Substitutions in a nanobody modelled against MafB

The target was the bacterial protein MafB, possibly a single domain of it, with this sequence: MPEKTVVNQPVGLGSTGRTIPNNLNEKLAMEQALSNPAVGRSLDIPMTDSRWPASDGWVKMSQNINGIEIHYLRNTNTGAVDDFKFK

The starting binder was a nanobody of 122 residues: QVQLQESGGGLVQAGGSLRLSCAVSGSVSSLAQFGWYRQAPGKQREFVASIERGGTPYYRDSVKGRFTISRDNAKNTVYLQMNSLKPEDTAVYYCNAGSFSLDDGIIRTTYWGQGTQVTVSS

Structure prediction before any mutation:
């Protein structure tokens, strides 16, 4: 059976974890980020969420596509990705 | 709507080689990453190797230099060439694949095959 993970909005000051695109430009940008996550830039921000430990290889990533800022997580040991969201 | 079928497992002497295949069928255009995991009796399933859409491979440290993951897009098949096999490589090997969809937020879906047994005798 396939496993599914829905990316929820984060809870915190000044942050939204929006996962639903507002328009076609955002949809295309997210599709591009999902298709090629390795080309993003890593952010020098520590991982503090135990779901994605830094000790397992998880790092915070960013891509800006046509002015659309997208953040996500990438595991540098396995290439896995998770937690995509618009900023 | 994606199915994965492993083949190529078997019994092999230490130092030998096997090539595992993972045939992928269904809605394959949305798949971004393929991987191989393994599970020995009484142990948790562990990462072995993966290959991302652009072809970049990743390996568990204990298999680096011995195993090679590759992908044939024309055949929708992912391979794991396993050389210099050791008894500790004995396990059921599972192929997996992942996709994302934007239907209702971002949904990550992981697909698994049924597994193929690899047994390495000393």

All structures and changes in binding described here were computed, and none was measured. Residues are numbered sequentially along each chain, not by an antibody scheme.

The starting design sat across neighboring patches of the target. At the first, a pair of strands and their connecting loop, binder Q33 and S50 hydrogen-bonded to the backbone of target G79 and T78, respectively, and framework F47 rested on target T78. In CDR2, Y58 lay along target T76 to G79 and hydrogen-bonded to target R74, which also formed a salt bridge with binder E52. Binder R53 reached target S35. At the second patch, CDR3 residues F100, L102 and I106 covered a largely hydrophobic surface including target M30, L34, V81 and F84, while binder R108 paired with target D82. This design was the first baseline.

The binder substitution E52I was predicted to leave binding about the same. The salt bridge to target R74 disappeared, and isoleucine only grazed target A38 and G79. The ion pair apparently contributed little on balance, as can happen when charges are also well served by water. The baseline was unchanged.

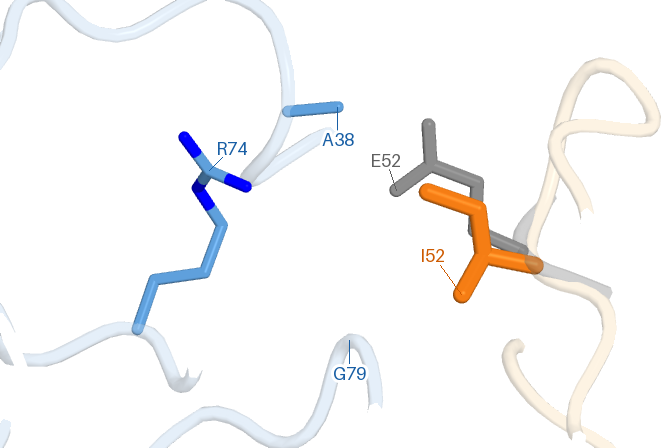
E52I beside target A38, R74 and G79, with the old side chain in gray, the new one in orange and target residues in blue. Here and below, any dashes link polar atoms that lie close in one sampled model; the text counts only contacts that most of the models share.

Together, R53K and Y58Q were predicted to weaken binding greatly. The arginine had hydrogen-bonded to the backbone of target S35, and the tyrosine had engaged target R74 and T76 to G79. The variant could not be placed reliably, so its contacts were unknown. Losing a broad ring against the loop was a plausible cause, but the two substitutions could not be separated. Neither was kept.

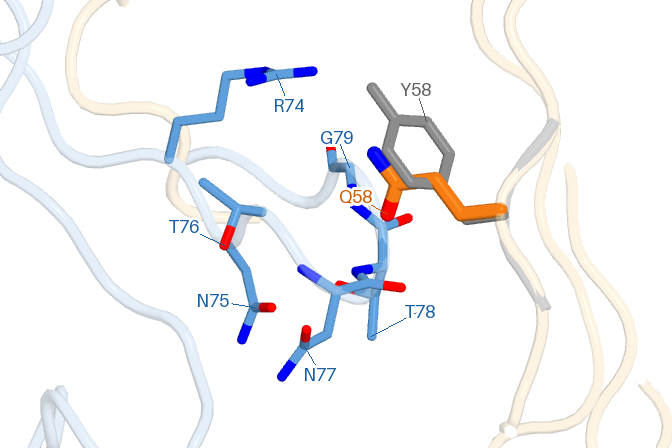
Y58Q near target R74 to G79, with the variant laid onto the earlier design's pose.

Shortening the acid at position 52 with E52D was predicted to strengthen binding. Aspartate gave up the salt bridge to target R74 and made no lasting contact of its own. The binder shifted, and its R53 lost the hydrogen bond to target S35. These losses did not explain the gain, although the shorter side chain may have allowed a better overall fit. This variant became the baseline.

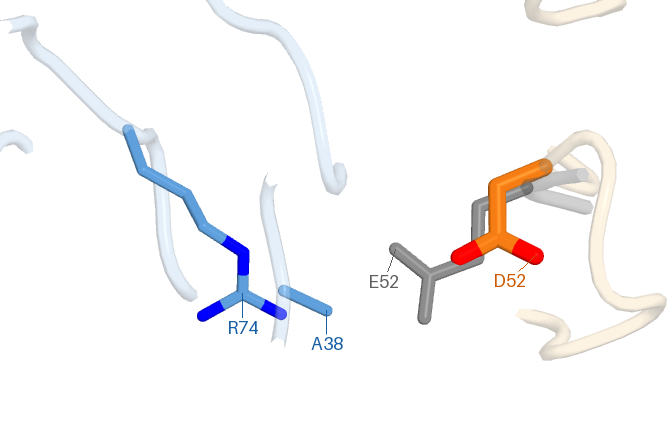
E52D shown with target A38 and R74.

A variant combining A32I, Q33L and Y58I strengthened predicted binding. Binder I32 reached target L34, where alanine had made no stable contact. At position 33, a hydrogen bond to the backbone of target T78 gave way to leucine packing on target G79 and A80. Binder I58 retained only target T78 from the tyrosine's partners, while binder T56 and F100 gained contacts with target A38 and D82, respectively. New nonpolar packing from CDR1 may have outweighed the losses at position 58. All three substitutions were carried forward.

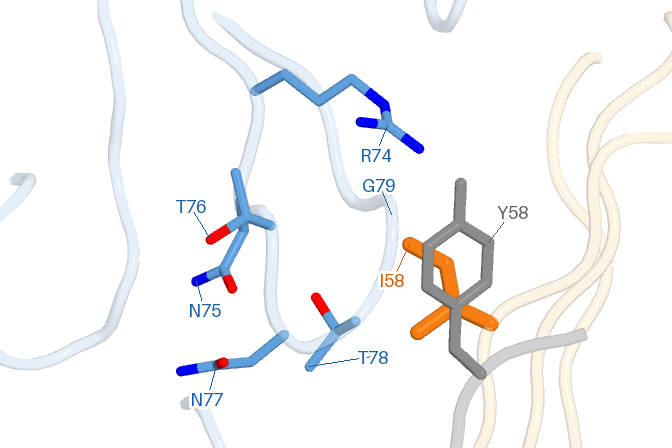
Y58I alongside the target segment from R74 to G79.

The charge reversal R53E was predicted to weaken binding sharply. Arginine had rested against target S35 in this baseline, and with glutamate no dependable binding arrangement emerged. That modest contact did little to explain so large a change. The baseline kept R53.

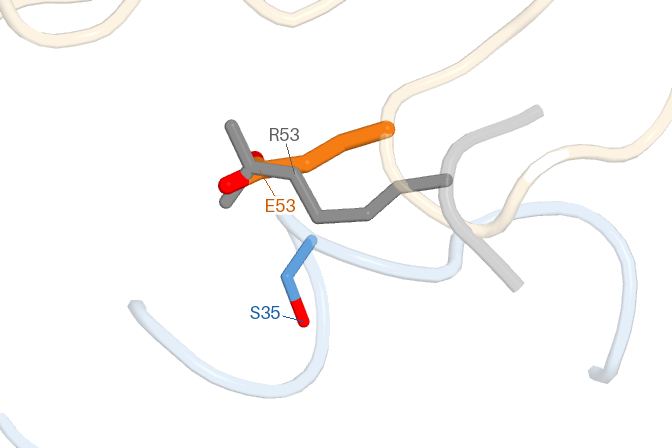
R53E next to target S35.

With the reversion I58Y, binding was predicted to strengthen. Whereas isoleucine had touched only target T78, tyrosine again spanned target T76 to G79 and hydrogen-bonded to target R74. Binder I32 moved from target L34 to S35 and P37, binder R53 traded packing on target S35 for a bond to its backbone, and binder T56 left target A38. This isolated comparison suggested that the loop suited a flat ring with a polar tip, and that the earlier triple substitution had gained despite Y58I. The new baseline carried A32I, Q33L and E52D.

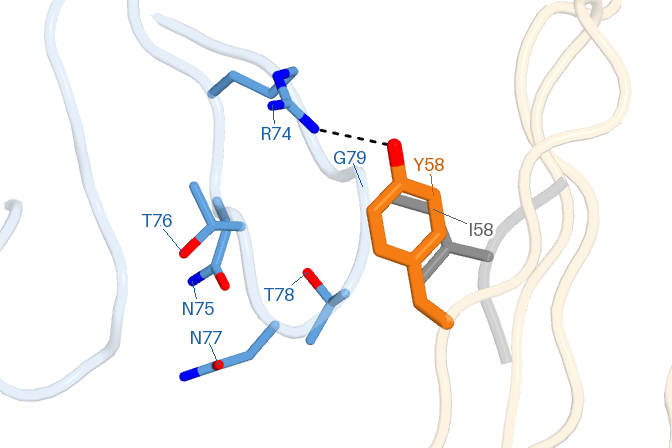
I58Y with target R74, N75, T76, N77, T78 and G79.

Y58Q, S101V and I106E, made together, greatly weakened modelled binding. Binder Q58 kept only its contact with target T78, and position 101 lost a marginal contact with target L34. Binder I106 had nestled among target V7, T19, M30, L34 and F84, with a backbone hydrogen bond to V7. Its replacement put a negative charge near target D82, and the pose shifted. Charge repulsion, lost hydrophobic packing and the missing tyrosine could each have contributed. The variant was set aside.

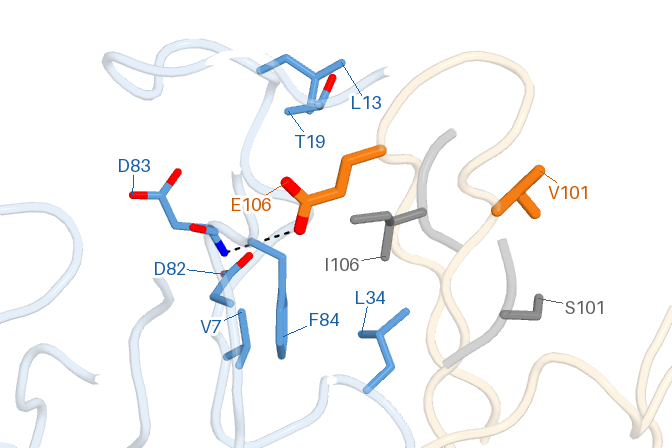
I106E and S101V with target residues including V7, T19, L34, D82 and F84.

The combination of I32K, D52E and I107T was predicted to weaken binding and was not kept. Binder K32 only brushed target S35, where isoleucine had packed on both S35 and P37, and binder T107 lost the contact with target V6. Binder E52 restored the salt bridge to target R74, but this did not rescue the variant. Replacing two hydrophobic side chains with polar ones may have added to the cost of undoing E52D.

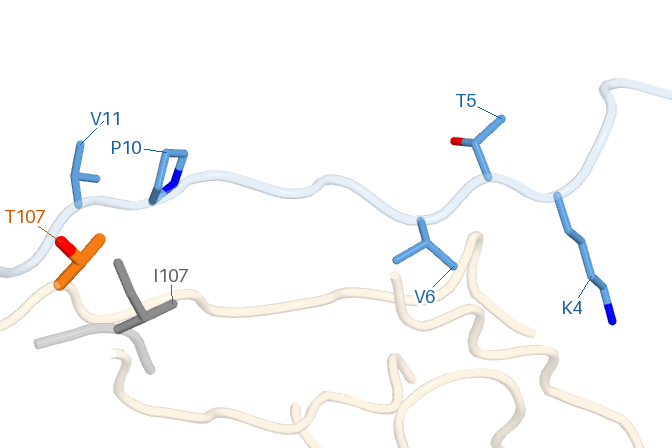
I107T near target K4, T5, V6, P10 and V11.

For L33Q, R108K and T109D together, the prediction was weaker binding. Binder Q33 exchanged packing on target G79 and A80 for hydrogen bonds to the backbone of target T78 and G79. Binder K108 preserved the salt bridge with target D82, but lost the arginine's packing on target V7 and its backbone pairing with target T5. Position 109 no longer touched target K4. The added hydrogen bonds seemed not to repay these losses, and the baseline stood.

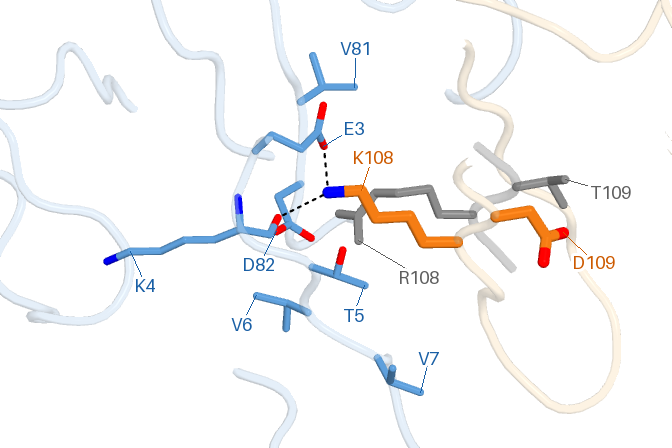
R108K and T109D with target E3 to V7, V81 and D82.

S99R made no appreciable difference to predicted binding. Neither serine nor arginine held a steady contact with the target. The pose shifted, bringing binder F100 and I106 onto target V11 while binder T109 and W112 left target K4 and E3. These gains and losses may have balanced, and the substitution was not adopted.

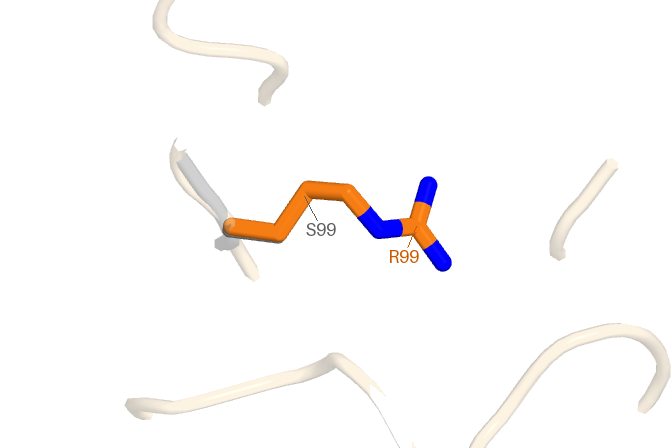
S99R, with no target residue close enough to be drawn.

F100L, L102A and T109A were jointly predicted to weaken binding by a wide margin. Binder L100 still reached target L34 and F84, but no longer V7 or V81. Binder L102 had fitted against target P21, K27, M30 and E31, whereas alanine merely skimmed target L34. Position 109 lost its packing on target K4. The smaller side chains probably left the hydrophobic patch poorly covered, though their separate costs were unknown. None was retained.

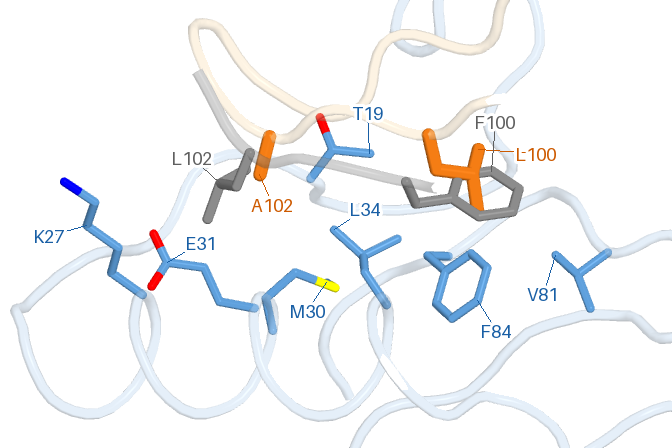
F100L and L102A among target T19, K27, M30, E31, L34, V81 and F84.

On its own, R108Q was predicted to weaken binding. The neutral glutamine lost the salt bridge with target D82, the packing on target V7 and the backbone bond with target T5, leaving only glancing contacts with target N8, V81 and D82. Binder T109 and W112 also lost their packing near the target's N-terminus. Both the charge and the reach of arginine seemed useful here, and it stayed in the baseline.

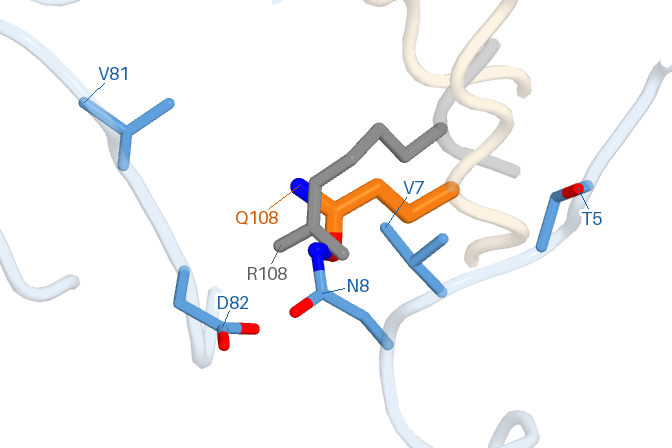
R108Q shown with target T5, V7, N8, V81 and D82.

Y111E weakened computed binding severely and was discarded. The tyrosine had packed against target P2, a common pairing of aromatic and proline rings, while glutamate found no stable partner. Binder I106, T109 and W112 also lost contacts with target L34, K4 and E3, respectively. The size of the effect may have reflected a wider disturbance of CDR3.

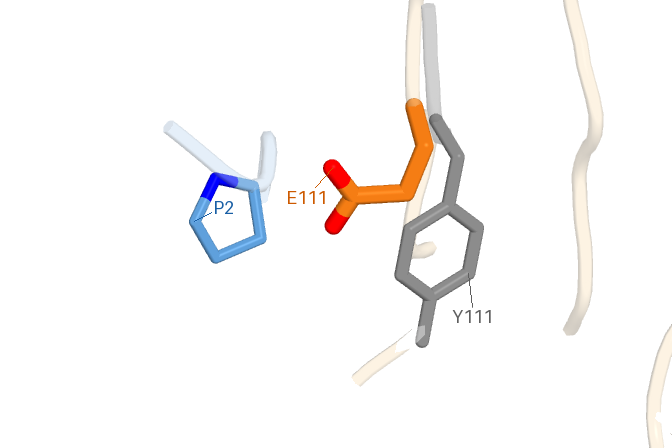
Y111E beside target P2.

Tested alone, T109A left predicted binding essentially unchanged, and the baseline kept threonine. Packing on target K4 was replaced by a faint contact with target N8. The threonine side chain therefore appeared dispensable, which pointed to F100L, L102A or both as the main source of the loss in the variant that combined all three.

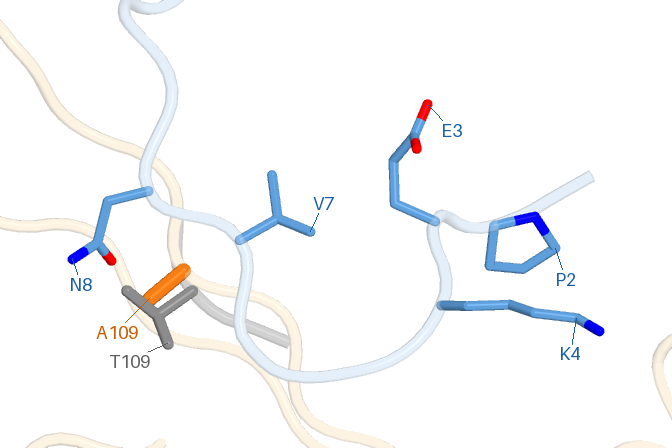
T109A near target P2, E3, K4, V7 and N8.

The substitution I106Y was predicted to weaken binding greatly. Of the isoleucine's partners, target V7, T19, M30, L34 and F84, tyrosine retained only T19, and the backbone bond to target V7 disappeared. Binder I32 also came away from target S35 and P37. The site seemed to require a compact aliphatic shape that a long, hydroxyl-tipped ring could not supply. I106 remained in the baseline.

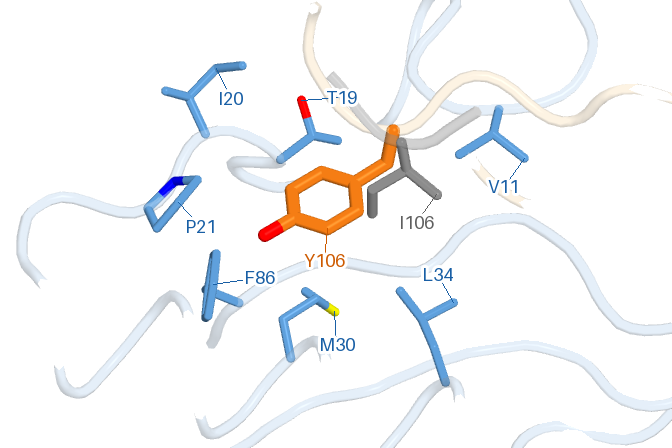
I106Y with target residues including T19, I20, P21, M30 and L34.

With D52W, binding was predicted to be far weaker. Aspartate had scarcely touched target A38, whereas tryptophan packed on target P37, G79 and V81 and hydrogen-bonded to the G79 backbone. Elsewhere, however, binder I32 lost target P37, binder R53 lost its bond to target S35, and binder L102 lost target K27. The bulky ring may have made its own contacts at the expense of the surrounding fit. It was not carried forward.

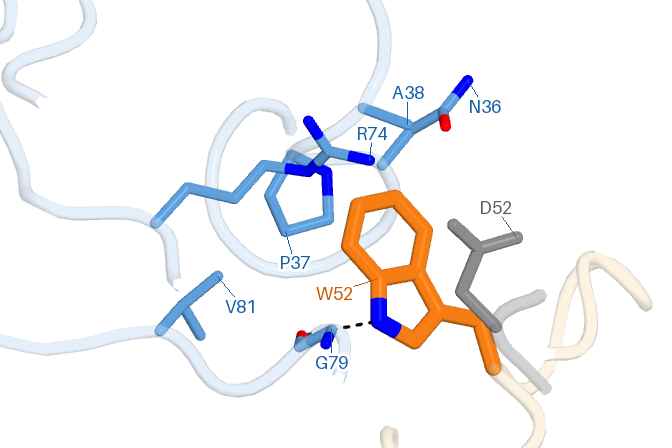
D52W among target N36, P37, A38, R74, G79 and V81.

Introducing L33F, S50W and T110S together weakened predicted binding drastically. In the baseline, binder L33 lay on target G79 and A80, binder S50 bonded to the backbone of target T78, and binder T110 paired its backbone with that of target E3. The variant gave no trustworthy pose from which to read new contacts. Crowding of the target loop by two larger rings was one possible explanation, and the baseline was left as it was.

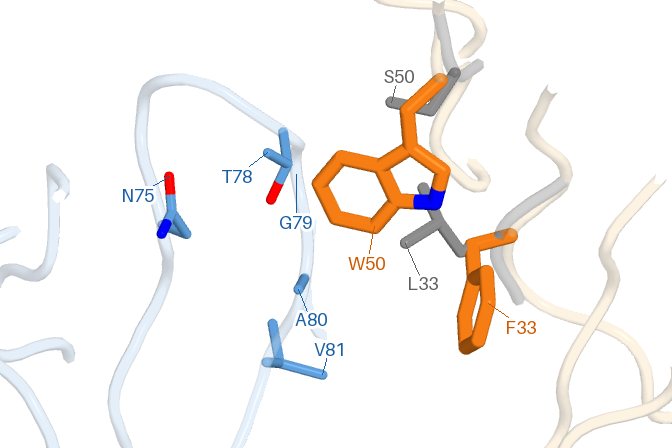
S50W and L33F near target N75 and T78 to V81, with the variant superimposed on the earlier design's pose.

Paired with P57A, R53E was predicted to strengthen binding. Arginine had hydrogen-bonded to the backbone of target S35, whereas glutamate lay along target N36, P37 and A38 and bonded to the A38 backbone, presumably accepting a hydrogen bond from its amide. Position 57 made no steady contact before or after, and binder W112 lost its packing on target E3. R53E had fared very poorly alone, but on a baseline with I58. The restored Y58, a CDR2 freed of proline, or both may have let glutamate settle. Both substitutions were kept.

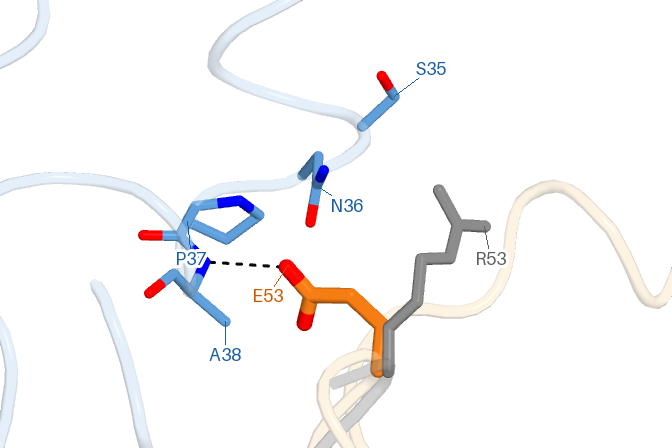
R53E alongside target S35, N36, P37 and A38.

That variant was the best overall and was predicted to bind far more strongly than the starting design. It carried A32I, Q33L, E52D, R53E and P57A: QVQLQESGGGLVQAGGSLRLSCAVSGSVSSLILFGWYRQAPGKQREFVASIDEGGTAYYRDSVKGRFTISRDNAKNTVYLQMNSLKPEDTAVYYCNAGSFSLDDGIIRTTYWGQGTQVTVSS

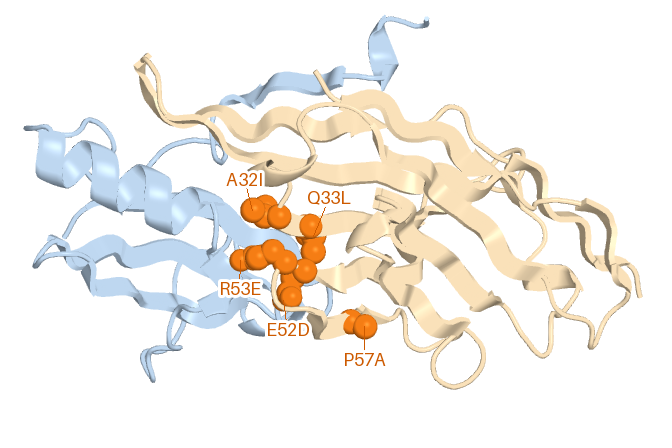
The whole final complex, with the target in pale blue, the binder in pale orange and side chains that differ from the start as orange spheres.

Taken together, the predictions favored a binder that covered the target's hydrophobic patch around M30, L34, V81 and F84 with closely fitted nonpolar side chains: phenylalanine at binder position 100, leucine at 102 and isoleucine at 106. They also favored arginine at 108, facing target D82, and tyrosine at 111, although its contact with target P2 was not among the main contacts of the final model. Against target T76 to G79, the preferred arrangement was tyrosine at binder position 58, accompanied by F47 and a small hydrogen-bonding S50. Aliphatic residues at binder positions 32 and 33, and glutamate at 53 with alanine at 57, were supported only in combination. Position 52 did best with a short aspartate, even without a salt bridge.

The predictions argued against a bulky ring at binder position 52 or 106, glutamine at 108 and an acid at 111. On the less direct evidence of combined substitutions, they also disfavored shrinking 100 and 102, placing an acid at 106 near target D82, glutamine at 58, and enlarging 33 and 50. An extra salt bridge or hydrogen bond did not by itself signal stronger predicted binding, which seemed to depend more on preserving the fit across both patches.